The target is an oxo-4-hydroxy-4-carboxy-5-ureidoimidazoline decarboxylase domain-containing protein from leotiomyceta.

Target sequence: MSLPTPLPPAPTLPTLPQSTQTTLLTTLFEPSPPLHATLLPLLQTPHQTYASLLSSIRTHLLSLRSTAPETLLAILASHPRLGAKKVESAQSRAEQANLQAEDDGNEGRGEELAALNEEYEARFPGLRFVVFVNGRGRGEIVEVLRGRIERGDWEAERVGGVEAMCEIAADRAAKLGGV

Starting minibinder sequence: SEEELEEKFADEFLEVAKDMGDLVEKMKEFADEDVSVARITLLEYSDYFTSEQFKELQAYAAKKEAENQ

Predicted starting complex, target first:
Amino acid sequence: MSLPTPLPPAPTLPTLPQSTQTTLLTTLFEPSPPLHATLLPLLQTPHQTYASLLSSIRTHLLSLRSTAPETLLAILASHPRLGAKKVESAQSRAEQANLQAEDDGNEGRGEELAALNEEYEARFPGLRFVVFVNGRGRGEIVEVLRGRIERGDWEAERVGGVEAMCEIAADRAAKLGGV
Amino acid sequence: SEEELEEKFADEFLEVAKDMGDLVEKMKEFADEDVSVARITLLEYSDYFTSEQFKELQAYAAKKEAENQ
Repeated sequence: MSLPTPLPPAPTLPTLPQSTQTTLLTTLFEPSPPLHATLLPLLQTPHQTYASLLSSIRTHLLSLRSTAPETLLAILASHPRLGAKKVESAQSRAEQANLQAEDDGNEGRGEELAALNEEYEARFPGLRFVVFVNGRGRGEIVEVLRGRIERGDWEAERVGGVEAMCEIAADRAAKLGGV
Repeated sequence: SEEELEEKFADEFLEVAKDMGDLVEKMKEFADEDVSVARITLLEYSDYFTSEQFKELQAYAAKKEAENQ
């Protein structure tokens, strides 16, 4: 839980201990060792605002498409599934899969998030549905997911995943008082 | 324990989220039960809320904290 609010000013980030920098990345982007490893160097230079930091992060993550594509896929796959707990482990994945199988007999719920995530991942091998919910309801989210599945553009989804992660991070920075 | 309550709140939040139910109301219920743990849950799942909803929930939590003094 651990960073105080408001977040440290963005220009001060290079002066912070690495453990604090890692906690900041976890707060903005979730726990993800490959993400932290590739992003920590960007925190070693000053950024005037969190918007500037996140722009640099977006550019860097997109560059991994050519320089380290398997690393980018690992980063995207480490993002928590919509509707799942934010801490992801092999144990949590096995438990979620088991719960999902047990829920299949409840047709009255319609389009549960677990079923939607599974459909997306079957359609886009190696990717995960990443979306900034931002208070939207089930109908809106289902329409977004179905439209992206129908478009069927794997590369657009890889790019869109990076963009969604950065959008979520920017929203979190704003909510935590980052400037 | 606090860890057990955190896990309980997360499980209950996600059950409501499966149908994209009234997450604001659910968070207020958490704050009524334990405002400190509710703040942890709110921060963990903050991207489910608009900025306006987030401010509303922070204000609700602050009000509950003041009532507990």

All structures and binding changes here were predicted by computation, not measured at the bench.

## Mutant 1: Y45L

Binder Y45, in helix 3, rested against target K86. In the prediction, Y45L appeared detrimental to binding. The mutant could not be placed reliably on the target, so I can only infer that leucine was a poor substitute for the tyrosine's ring or hydroxyl.

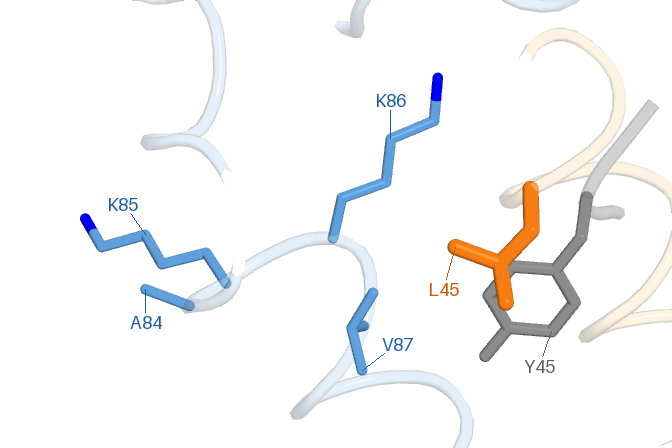
Y45L near target A84, K85, K86 and V87, with the old side chain gray, the new one orange and target residues blue. In every panel, a dashed line is a polar contact in that particular model; a bond that most other predictions lack is treated as absent in the text.

## Mutant 2: L14V

Binder L14, in helix 1, lay against the target loop of G83, A84 and K85. Predicted engagement of the target by the L14V variant intensified greatly, making it the current lead. Valine touched the same residues, while binder E7 gained a hydrogen bond to target S89 and binder D47 came near the like-charged target E30. The shorter side chain may have let the helix sit more snugly against the loop.

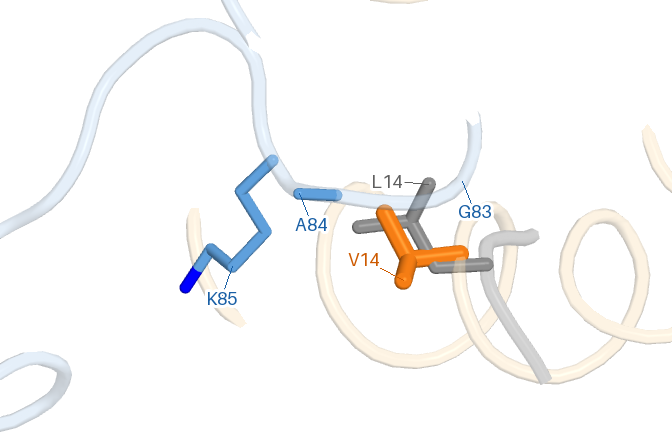
L14V beside target G83, A84 and K85.

## Mutant 3: F54V

In helix 4, binder F54 leaned on target K175. The F54V variant showed poorer predicted binding than the current lead. Valine still reached K175, but probably covered the lysine's hydrocarbon stem less well than the broad ring had.

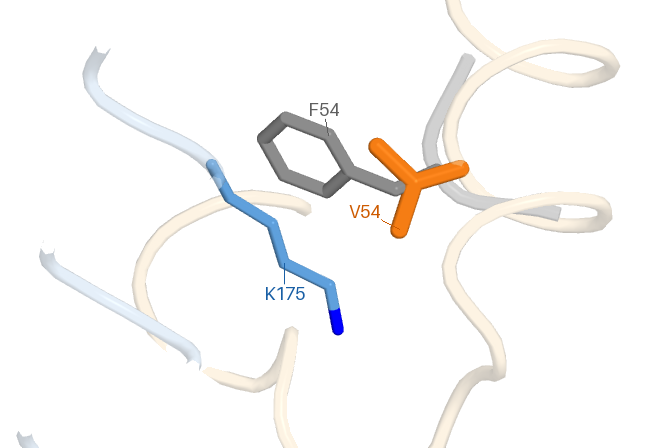
F54V beside target K175.

## Mutant 4: K18N

Binder K18, in helix 1, only grazed target G83 and L113. My read on K18N was probably no real difference in predicted affinity, and it was not kept. Asparagine packed against both residues and hydrogen-bonded with target G83, R109 and R138. However, binder M20 lost contact with target L113, and binder Y48 traded target L82 for K86, so gains and losses may have cancelled.

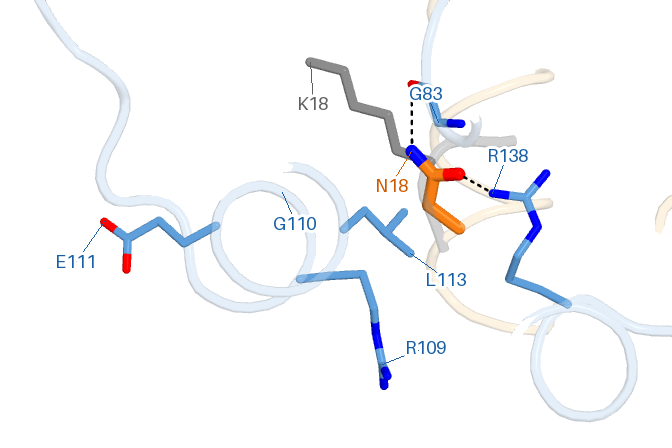
K18N among target G83, R109, L113 and R138.

## Mutant 5: E44Q/D47F

In helix 3, binder E44 touched target K86 and made a backbone hydrogen bond to target R172. Binder D47 formed salt bridges with both, packed against target F132 and I168, and bonded backbone to backbone with target N134. The model indicated impaired binding for E44Q/D47F.

Q44 kept the R172 bond but left K86. F47 added contacts with target H79 and V133, at the cost of the salt bridges. Removing acids beside these basic residues was the likely problem, though neither mutation was tested alone.

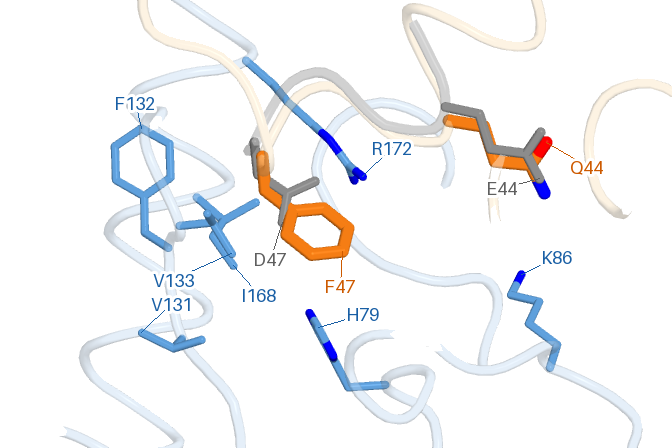
E44Q/D47F with target H79, K86, F132, V133, I168 and R172.

## Mutant 6: T50N

Binder T50, in the loop after helix 3, sat against target N134. T50N appeared inconsequential for predicted binding, and the current lead stayed. Asparagine kept that contact, and binder S46 now packed against target K175. One small polar residue seemingly served as well as the other.

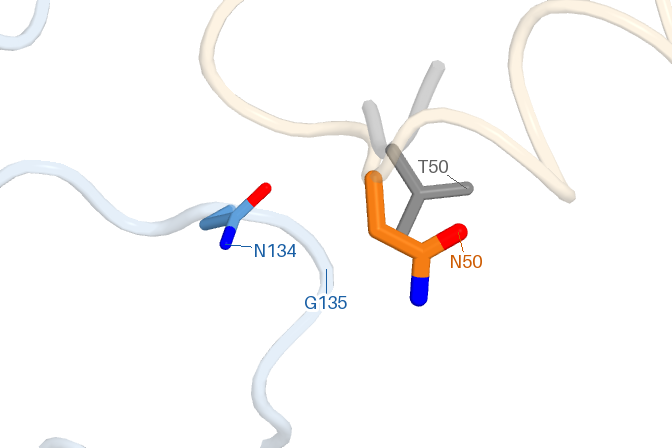
T50N next to target N134 and G135.

## Mutant 7: Y45F

In the current lead, binder Y45 both rested on target K86 and hydrogen-bonded to its backbone. Modelled engagement by the Y45F variant waned sharply. Phenylalanine merely brushed target A84, and the hydrogen bonds from binder E7 to target S89 and from binder E44 to target R172 disappeared. Since only the hydroxyl was removed, and leucine also lacked it, that group probably anchored the binder to this loop.

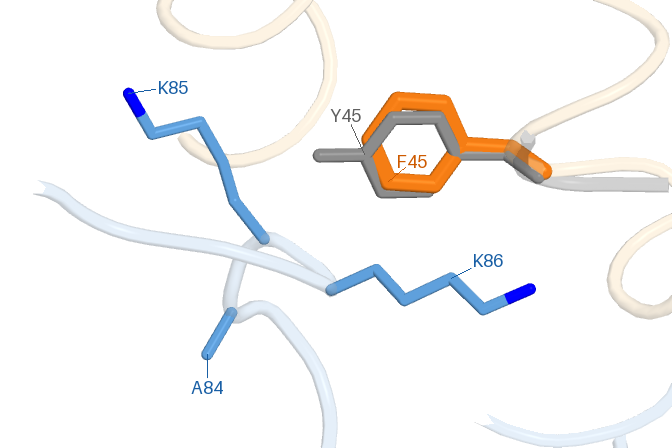
Y45F alongside target A84, K85 and K86.

## Mutant 8: E44I/F49L

Binder E44 contacted target K86 and R172, while the backbone of binder loop residue F49 hydrogen-bonded to target K175. The E44I/F49L variant showed much poorer predicted binding. No dependable bound arrangement emerged, so the contacts could not explain the loss or assign it to either mutation.

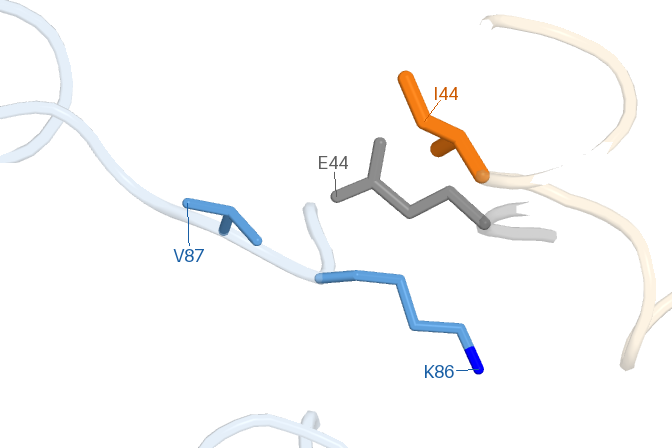
E44I overlaid on the earlier design's pose, with target K86 and V87.

## Mutant 9: E7D/T50Y

Binder E7, in helix 1, formed a salt bridge with target K85 and a hydrogen bond with target S89, while binder T50 touched target N134. I read E7D/T50Y as probably a large loss in predicted affinity. Its position on the target was uncertain. Aspartate may have been too short, or tyrosine too bulky, but their effects could not be separated.

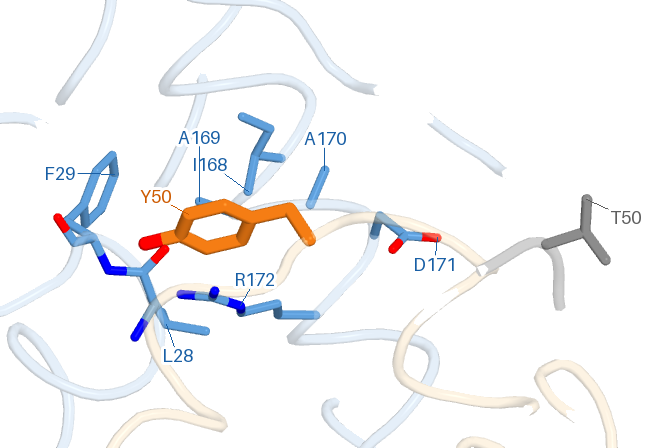
T50Y overlaid on the earlier design's pose, with target L28, F29 and I168 through R172.

## Mutant 10: E44G/F54L

Binder E44 lay against target K86 and bonded to target R172, and binder F54 covered target K175. The model's output for E44G/F54L was severely impaired binding, with no trustworthy complex to inspect. Glycine may have destabilized helix 3, and leucine, like valine before it, may have replaced the ring poorly.

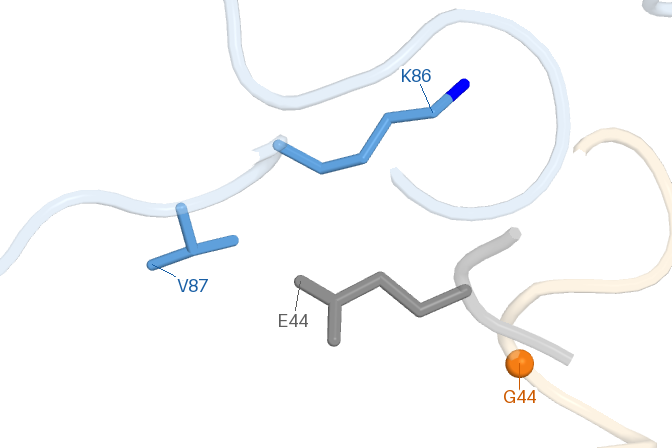
E44G overlaid on the earlier design's pose, near target K86 and V87.

## Mutant 11: M20G/T50N

Both positions lay in binder loops, M20 against target L113, G137 and R138, and T50 against target N134. M20G/T50N appeared beneficial to predicted binding and became the current lead.

G20 hardly reached R138, and N50 stayed on N134. Nearby, binder K18 settled onto target G83, and the backbone of binder D19 bonded to target R109. Because T50N alone had been neutral, M20G probably drove the gain, perhaps by letting the loop adjust.

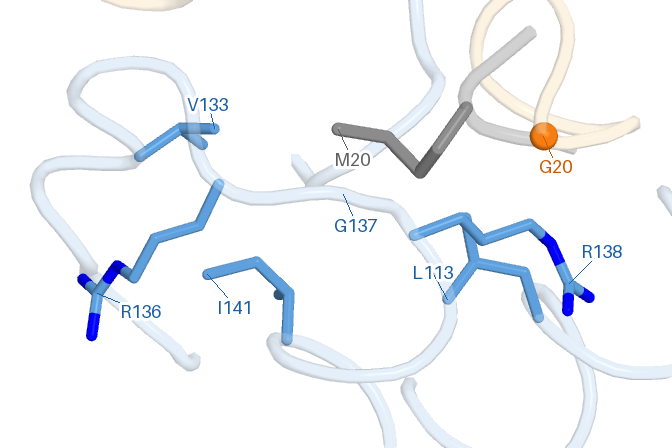
M20G with target L113, G137 and R138.

## Mutant 12: S51M

Binder S51, in helix 4, had no consistent partner on the target. Computed engagement by the S51M variant intensified, and it took over as the current lead. Methionine reached target A174 and K175, likely adding nonpolar packing across a gap that serine could not span.

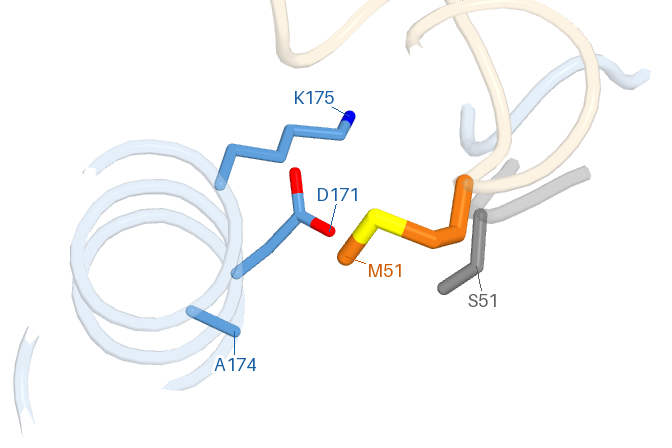
S51M near target D171, A174 and K175.

## Mutant 13: E7S/L43F

Binder E7 formed a salt bridge with target K85, and binder L43, in helix 3, touched target L176. The E7S/L43F variant showed essentially unchanged predicted binding and was not carried forward.

Serine held K85 through hydrogen bonds instead. Phenylalanine kept L176 and added target P4, T27 and R172, while other binder residues picked up target M1 and L3. The extra packing may have offset the lost salt bridge, or both mutations may have mattered little.

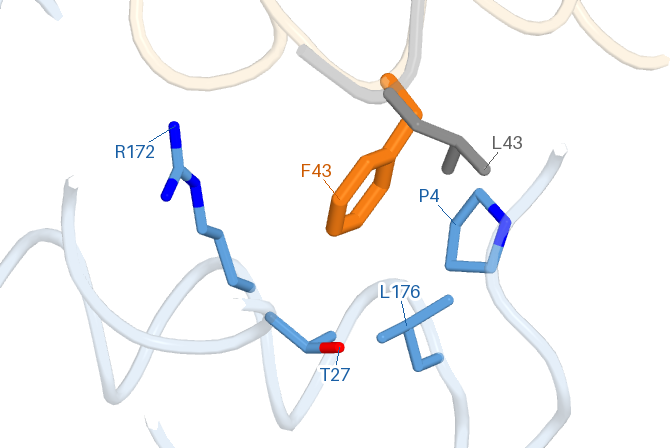
L43F among target P4, T27, R172 and L176.

## Mutant 14: A17V/K18N

In helix 1, binder A17 skimmed target R138. Binder K18 now packed against target G83 and G110, with a backbone hydrogen bond to R138. My read on A17V/K18N was a probable gain in predicted affinity, and it became the current lead.

V17 lightly touched target G83, L113 and R138, while N18 kept the R138 bond and added one to the backbone of G83. K18N had been neutral earlier, so the gain could reflect valine, the pairing, or a better setting for asparagine after M20G.

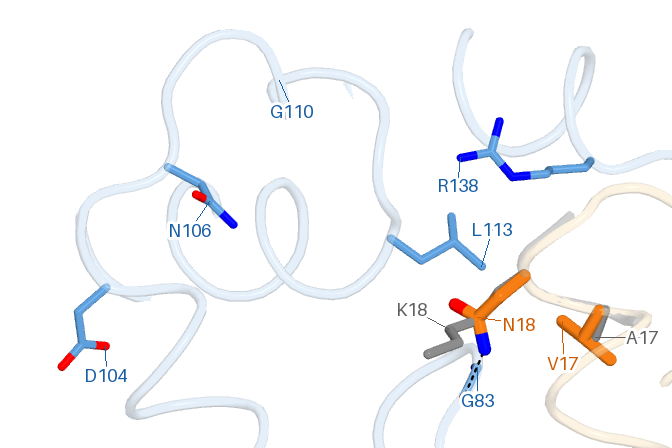
A17V/K18N with target G83, G110, L113 and R138.

## Mutant 15: N50L

Binder loop residue N50 rested against target N134. The model returned greatly impaired binding for N50L. Without a reliable placement there were no new contacts to interpret, but the tolerance of threonine and asparagine suggested a preference for small polar side chains.

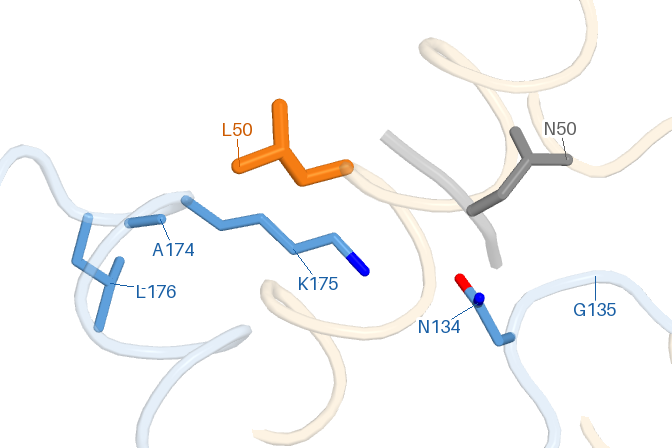
N50L overlaid on the earlier design's pose, with target N134, G135, A174, K175 and L176.

## What the predictions favored

The best design carried L14V/A17V/K18N/M20G/T50N/S51M. It had a confidently modelled interface and far better predicted binding than the start.

Final sequence: SEEELEEKFADEFVEVVNDGGDLVEKMKEFADEDVSVARITLLEYSDYFNMEQFKELQAYAAKKEAENQ

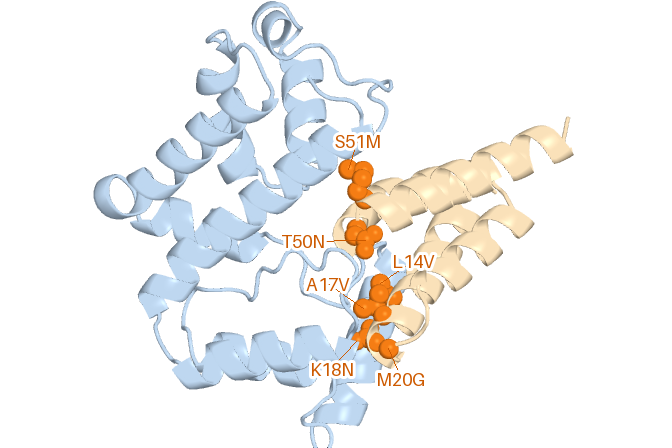
The whole final complex, with the target pale blue, the binder pale orange and side chains that differ from the start as orange spheres.

Along the target's G83 to K86 loop, the predictions favored a compact valine at binder position 14 and a tyrosine, hydroxyl included, at 45. Binder E7 and D11 paired with target K85, and binder D47 with target K86 and R172. Binder Y48 packed against target L82 and V133, although it was never varied.

Around target K175, the models preferred substantial hydrophobic side chains, namely binder M51 and F54. Near target R138, they favored binder G20 with the V17/N18 pair, and beside target N134, threonine or asparagine at binder position 50.

On the binder, the predictions argued against removing the Y45 hydroxyl, shrinking F54 or putting a bulky hydrophobic residue at 50. I would also keep E44 and D47 acidic, bearing in mind that the evidence for those came only from double mutants.